# Reshaping a minibinder against a Paraprevotella xylaniphila protein

The starting design was a 72-residue minibinder that laid its strands and a loop against a conserved domain protein from Paraprevotella xylaniphila. All structures and binding outcomes here were computed, not measured.

Target sequence: MYFCSKKVMLNTFKNYLLINNITIQNEDETTISFKKDDLYYLFVIYKDDPFYFRIMLPNLLQVTDNKDKIIQLVNDINLKFKVAKVFIVDDKNVWISVEQFAYTMDKIDDLFNRIFILYASILEEIKVKIKDL

Starting binder sequence: MPLKVAITKPFRQPIDDDIEVGAVKILNSDDPDIILVVLNINKKTGKAEGTKLMKDGTIRSVDVEVVSEDEQ

In silico complex, binder last:
């Protein structure tokens, strides 16, 4: 039987950030905000779901008069990449969320590394595609 | 009724030059179902918009009024 508390998950991720020289901006009992590669991220856990976490990138893009193009971009990214969600919040801005269940801390740093490799790939694709917006 | 928020630690998303983001403290609500609010400030207009992350995982826009923390 797996045991994972919210405090263990937060401390594990906090230690991952420190080992990788990533600056923590703010933290509370369920969230850590941090800056990586000049982008701002959120690590989020939930008290009632101890094996689940999100690594989120808020407010990546604003939706203006280009909504139809943004919807198409979002759909294309979601089709191409595993695991991640890219979505429009209330027709206003675009977020990315990578969400995982982790029932063990074994090799969890490798999981975090893989998530950021995925983010790098998604962000490069978005950078290329927004030139045509 | 907009949420009254105070900026606790400003940060930027550098991909979009026109957007500032920031973590905020909510001053006129203690709704236990809100995990956090992310502030979006448009640098051209000065307009502030909030996005709330809820305990059930939902993410929604919310109207905000940015105030100093001392106004409470």
């Amino acid at each position: 039987m797996y045991f994972c508390s919210k405090k263990v998950m937060l401390n594990t991720f906090k230690n991952y950030l420190l080992i990788n020289n990533i600056t923590i901006q703010n933290e509370d009992e369920t969230t850590i905000s941090f800056k990586k590669d000049d982008l701002y991220y959120l690590f989020v856990i939930y008290k009632d779901d101890p094996f689940y976490f999100r690594i989120m990138l808020p407010n990546l893009l604003q939706v203006t008069d280009n909504k139809d193009k943004i919807i198409q971009l979002v759909n294309d990214i979601n089709l191409k990449f595993k695991v991640a969600k890219v979505f429009i919040v209330d027709d206003k801005n675009v977020w990315i969320s990578v969400e995982q269940f982790a029932y063990t801390m074994d090799k969890i740093d490798d999981l975090f590394n893989r998530i950021f490799i995925l983010y790098a790939s998604i962000l490069e694709e978005i950078k290329v595609k927004i030139k045509d917006l | 009724m907009p949420l009254k928020v105070a900026i606790t630690k400003p940060f930027r998303q550098p991909i979009d030059d026109d957007i500032e983001v920031g973590a905020v403290k909510i001053l006129n609500s203690d709704d236990p179902d809100i995990i956090l609010v992310v502030l979006n400030i448009n640098k051209k207009t000065g307009k502030a918009e909030g996005t709330k992350l809820m305990k059930d995982g939902t993410i929604r826009s919310v109207d905000v009024e940015v105030v100093s923390e001392d106004e409470q």

The binder's first strand met target Gln25 and Tyr40, and the following loop lay against target Leu39 and Leu60. Its third and fourth strands covered target Leu42, Val44, Pro58 and Trp95. On the fifth, binder Ile59 rested on target Phe87, Val89 and Trp95, while binder Arg60 formed a salt bridge with target Asp90.

Every change below was made in the binder, and each design was built on, and compared with, the running best.

## 1. p.Phe11Met

The change p.Phe11Met was predicted to be neutral, so the starting design remained the running best. On the first strand, phenylalanine had rested against target Tyr40. Methionine kept that contact and reached target Gln25 and Lys35, suggesting that a long, flexible side chain could stand in for the ring.

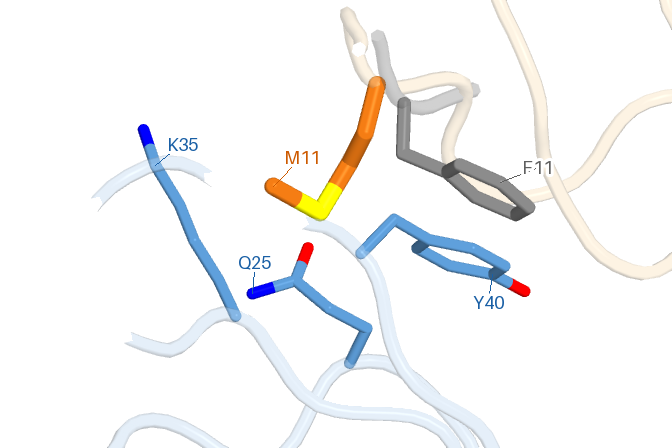
The change p.Phe11Met beside target Gln25, Lys35 and Tyr40, with the old side chain in gray, the new one in orange and target residues in blue. In every panel, a dashed line is a polar contact in that particular model; the text follows the consensus of the predictions, so the two can differ.

## 2. p.Gln13Ala + p.Ile15Phe

With p.Gln13Ala + p.Ile15Phe, the design was predicted to bind better and became the running best. In the loop, Ala13 gave up glutamine's hydrogen bonds to the backbone of target Tyr40 and Pro58. Ile15 had touched target Leu39 and Leu60, whereas Phe15 reached Leu60, Leu61 and the helix residues Leu123, Ile126, Lys127 and Ile130. Burying a ring in this largely hydrophobic patch plausibly outweighed the lost bonds, though neither change was tested alone.

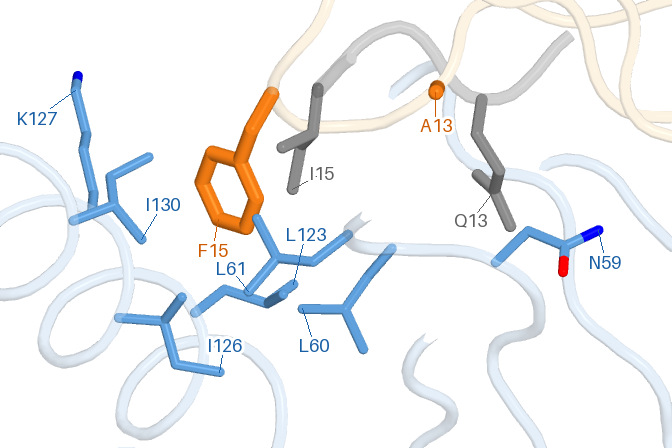
The changes p.Ile15Phe and p.Gln13Ala with target Asn59, Leu60, Leu61, Leu123, Ile126, Lys127 and Ile130.

## 3. p.Gly22Gln + p.Leu53Thr

The pair p.Gly22Gln + p.Leu53Thr was predicted to bind far worse and was dropped. Gly22, on the second strand, had grazed target Tyr40, and Leu53, on the fourth, had leaned on target Val44. No reliable bound arrangement emerged. Crowding at position 22 or lost hydrophobic bulk at 53 could have been responsible.

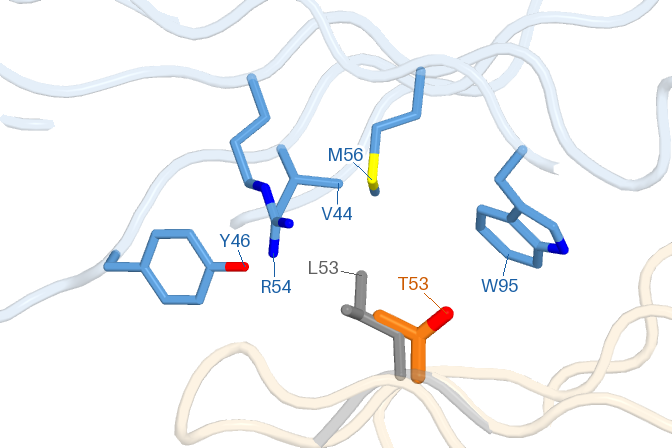
The change p.Leu53Thr with target Val44, Tyr46, Arg54, Met56 and Trp95.

## 4. p.Pro14Ala + p.Glu49Gln + p.Ser68Asp

Together, p.Pro14Ala + p.Glu49Gln + p.Ser68Asp were predicted to be beneficial, and all were carried forward. Ala14 loosened the loop's contact with target Leu39 and Leu60. On the fourth strand, Glu49 had only skimmed the target, but Gln49 settled against target Lys92 and hydrogen-bonded to Asn93. Loop position 68 made no lasting contact before or after. The new polar contact or a freer loop may have helped.

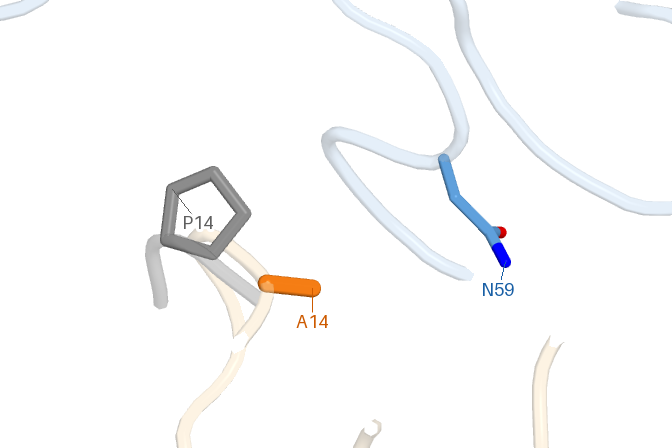
The change p.Pro14Ala near target Asn59, with the old binder laid onto the new pose.

## 5. p.Asn40Gln + p.Ser61His

The changes p.Asn40Gln + p.Ser61His were predicted to be harmless, leaving the running best in place. On the third strand, Gln40 kept asparagine's hydrogen bond to target Asn59 and added one to Gln62. On the fifth, His61 touched target Lys92 and kept the backbone bond to Asp90, but lost serine's side-chain bond to it. Gains and losses seemed to cancel.

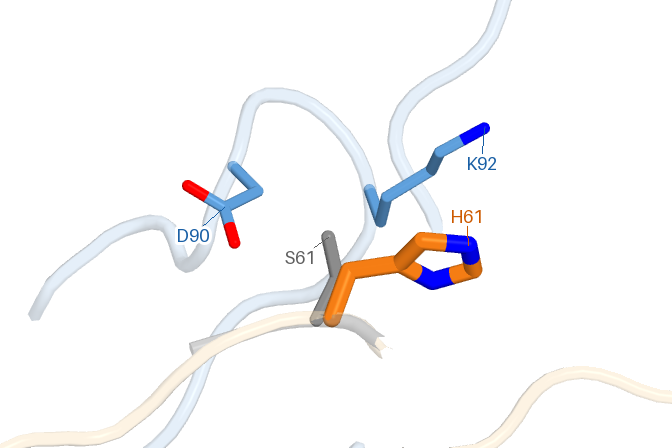
The change p.Ser61His beside target Asp90 and Lys92.

## 6. p.Ala14Tyr + p.Phe15Met + p.Arg60Ala

A design carrying p.Ala14Tyr + p.Phe15Met + p.Arg60Ala was predicted to bind far worse and was set aside. Tyr14, like alanine, only brushed target Leu39. Met15 kept target Leu60 but lost the helix, and Ala60 could not form the salt bridge with target Asp90. Either loss might have been costly.

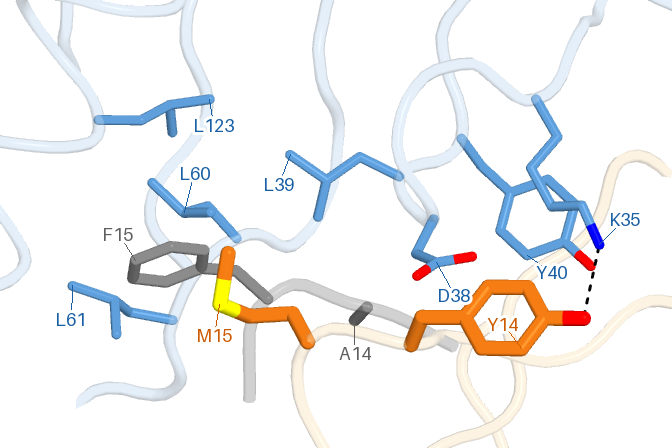
The changes p.Phe15Met and p.Ala14Tyr with target Lys35, Asp38, Leu39, Tyr40, Leu60, Leu61 and Leu123.

## 7. p.Pro10Leu

The change p.Pro10Leu was predicted to be helpful, giving a new running best. Neither residue at this first-strand position made steady contact with the target. Elsewhere, binder Phe15 gained a backbone-to-backbone hydrogen bond with target Leu60, while binder Gln49 lost its bond to target Asn93. Proline restricts the backbone, so its removal may have let the nearby loop settle more favorably.

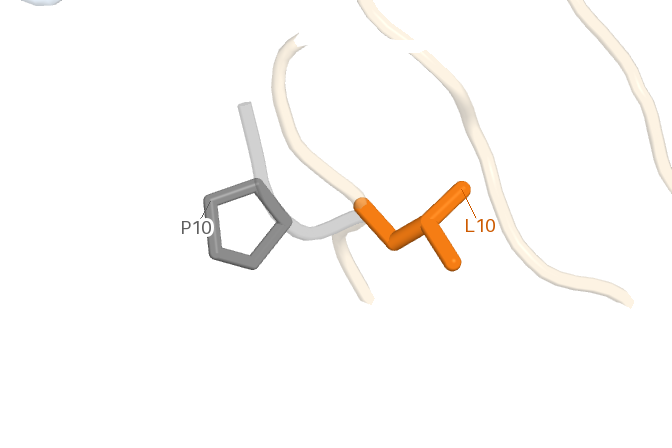
The change p.Pro10Leu, with the old binder laid onto the new pose and no target residue close enough to draw.

## 8. p.Asp16Leu + p.Ile19Trp

The design with p.Asp16Leu + p.Ile19Trp was predicted to bind about as well as the running best and was not kept. In the loop, Leu16 spread across target Asn59 through Gln62, where aspartate had hardly touched. On the second strand, Trp19 met target Gln62 as isoleucine had. Binder Phe15 lost its backbone bond to target Leu60, perhaps offsetting the added packing.

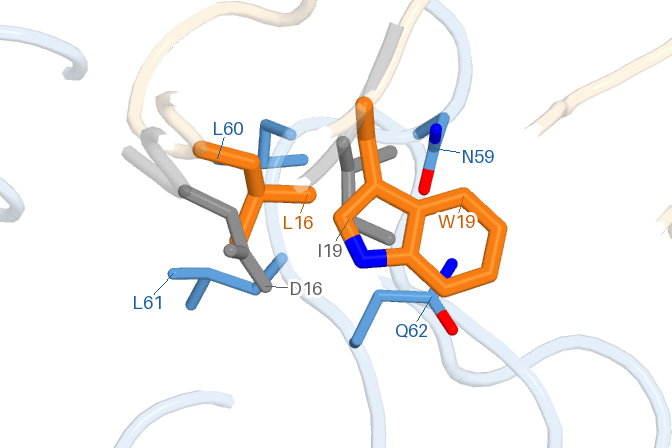
The changes p.Asp16Leu and p.Ile19Trp with target Asn59, Leu60, Leu61 and Gln62.

## 9. p.Phe15Gln

The change p.Phe15Gln was predicted to be deleterious, so phenylalanine stayed. Glutamine occupied much the same patch, kept the backbone bond to target Leu60 and even hydrogen-bonded to the backbone of target Leu123. Burying an amide means stripping away its water, however, and among leucines and isoleucines that cost was probably not repaid.

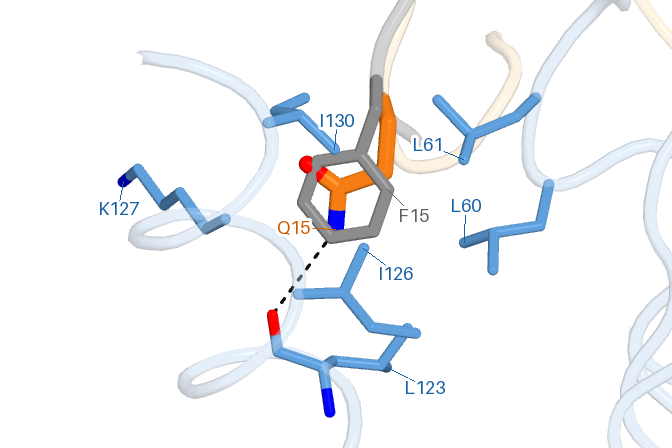
The change p.Phe15Gln among target Leu60, Leu61, Leu123, Ile126, Lys127 and Ile130.

## 10. p.Phe11Ile

With p.Phe11Ile, the design was predicted to bind worse and was discarded. Phe11 by now lay against target Gln25, Lys35 and Tyr40, and isoleucine touched all of these as well as Leu39. A short, branched side chain may have fitted this surface less closely than a flat ring or a pliable methionine.

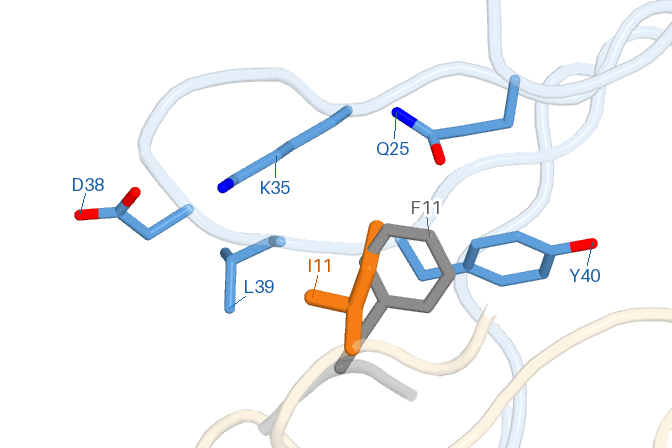
The change p.Phe11Ile with target Gln25, Lys35, Asp38, Leu39 and Tyr40.

## 11. p.Phe11Asp + p.Phe15Tyr + p.Met54Thr

The combination p.Phe11Asp + p.Phe15Tyr + p.Met54Thr was predicted to be harmful and was not adopted. Asp11 formed a salt bridge with target Lys35 but left Gln25. Tyr15 stayed in the hydrophobic patch and bonded to the backbone of target Leu123, while the backbone bond to Leu60 disappeared. Fourth-strand position 54 only grazed target Tyr46 either way. The new polar groups may have been too costly to bury, but no single change could be blamed.

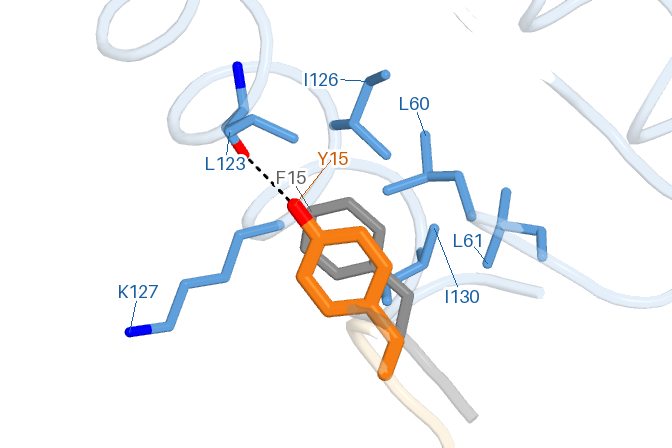
The change p.Phe15Tyr among target Leu60, Leu61, Leu123, Ile126, Lys127 and Ile130.

## 12. p.Leu36Ala

The change p.Leu36Ala was predicted to be neutral, and the running best stood. This third-strand leucine had rested on target Thr31 and Leu42, while alanine made no persistent contact. That packing apparently contributed little.

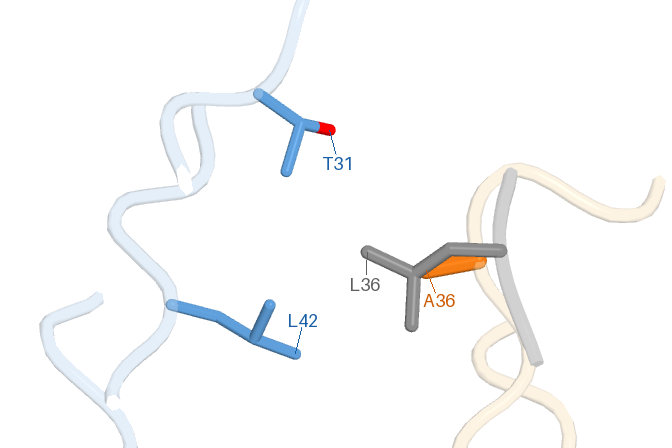
The change p.Leu36Ala near target Thr31 and Leu42.

## 13. p.Ile19Gln + p.Ala23Met + p.Gln49Tyr

Jointly, p.Ile19Gln + p.Ala23Met + p.Gln49Tyr were predicted to be harmless but were not retained. Gln19 still touched target Gln62. On the second strand, Met23 extended alanine's contact with target Tyr40 to Gln25 and Asn26. Tyr49 stayed against target Lys92 and added hydrogen bonds to Gln62 and Asn93. These polar partners can bond equally well to water, which may explain the lack of gain.

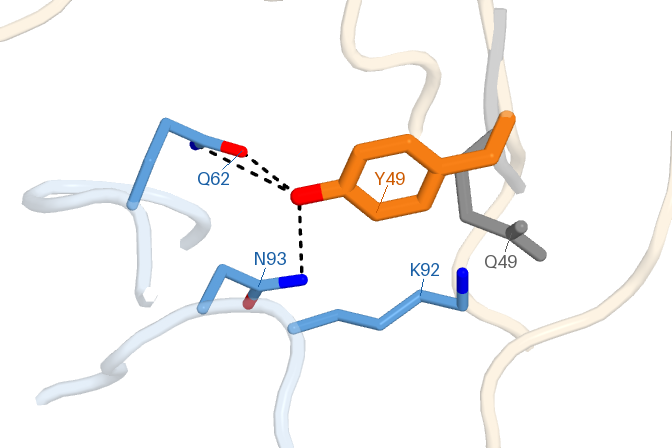
The change p.Gln49Tyr with target Gln62, Lys92 and Asn93.

## 14. p.Leu39Val + p.Gly57Ser

The pair p.Leu39Val + p.Gly57Ser was predicted to be neutral, so the running best was unchanged. On the third strand, Val39 lost the backbone hydrogen bond to target Asn59. On the fifth, Ser57 preserved glycine's backbone bond to target Arg54 and also touched Tyr46, suggesting room for a small side chain.

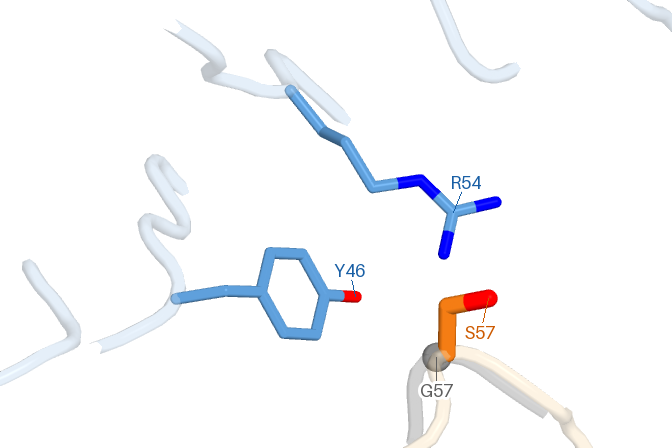
The change p.Gly57Ser beside target Tyr46 and Arg54.

## 15. p.Phe15Ser + p.Ile19Ser + p.Gly57Trp

With p.Phe15Ser + p.Ile19Ser + p.Gly57Trp, the design was predicted to bind far worse and was abandoned. It could not be placed on the target with confidence. The serines removed the ring from the hydrophobic patch and shortened the side chain facing target Gln62, while tryptophan added bulk near target Arg54. Losing the ring was a likely contributor, though crowding could also have mattered.

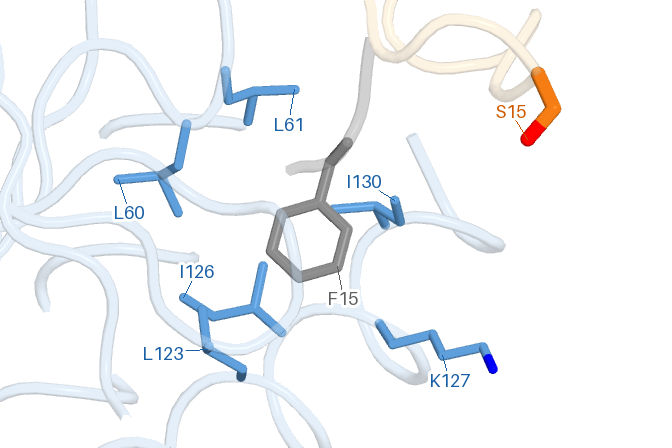
The change p.Phe15Ser with target Leu60, Leu61, Leu123, Ile126, Lys127 and Ile130, the variant laid onto the earlier design's pose.

## 16. p.Ala23Ser + p.Leu53Phe

The changes p.Ala23Ser + p.Leu53Phe were predicted to be deleterious and were left behind. Ser23 loosened alanine's contact with target Tyr40. Phe53 reached beyond target Val44 to Leu42, Met56 and Trp95, but binder Ile59 lost its own contact with Trp95. The ring may have displaced its neighbor, although the serine could share the blame.

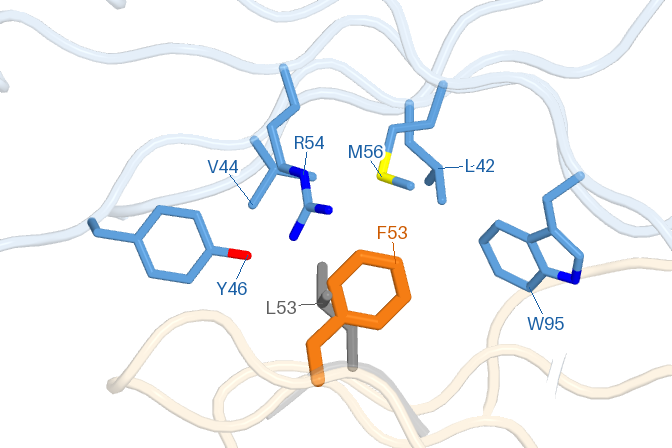
The change p.Leu53Phe with target Leu42, Val44, Tyr46, Arg54, Met56 and Trp95.

## 17. p.Phe11Leu

The design with p.Phe11Leu was predicted to bind worse, so phenylalanine was retained. Leucine kept target Lys35 and Tyr40 but no longer reached Gln25. As with isoleucine, hydrophobicity alone seemed insufficient without the right reach and shape.

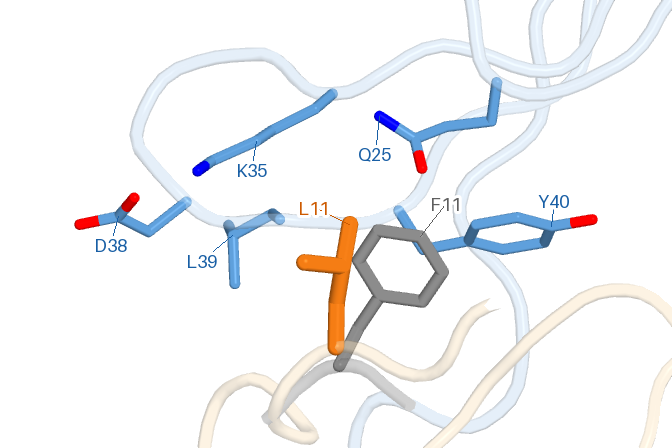
The change p.Phe11Leu with target Gln25, Lys35, Asp38, Leu39 and Tyr40.

## The final design and what the target wants

Design 7 was the overall best, carrying p.Pro10Leu + p.Gln13Ala + p.Pro14Ala + p.Ile15Phe + p.Glu49Gln + p.Ser68Asp. It was predicted to bind far better than the starting design, with a confidently modelled interface.

Final binder sequence: MPLKVAITKLFRAAFDDDIEVGAVKILNSDDPDIILVVLNINKKTGKAQGTKLMKDGTIRSVDVEVVDEDEQ

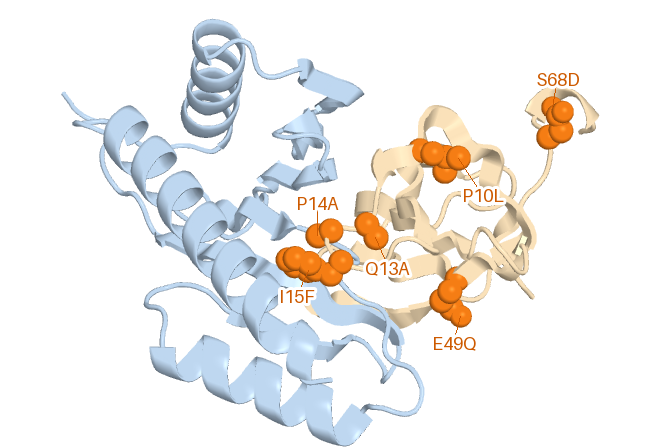
The whole final complex, with the target in pale blue, the binder in pale orange and side chains that differ from the start as orange spheres.

The predictions favored a large, nonpolar ring at binder position 15, set between target Leu60 and the helix bearing Leu123, Ile126 and Ile130. They also favored phenylalanine at binder position 11, against target Gln25, Lys35 and Tyr40, with methionine tolerated in the starting design. Leucine was preferred to proline at binder position 10, probably for its effect on the backbone.

The best model also kept binder Leu53 on target Val44, a small residue at binder position 57 beside target Arg54, and binder Arg60 paired with target Asp90, though these were only changed in combination. Binder Ile59 stayed on target Phe87, Val89 and Trp95 but was never varied. Binder positions 19, 36 and 49 appeared more forgiving.

The predictions argued against polar side chains at binder position 15 and against isoleucine or leucine at 11. More tentatively, they disfavored shrinking or enlarging binder Leu53, adding bulk at 22 or 57, and giving up the salt bridge to target Asp90.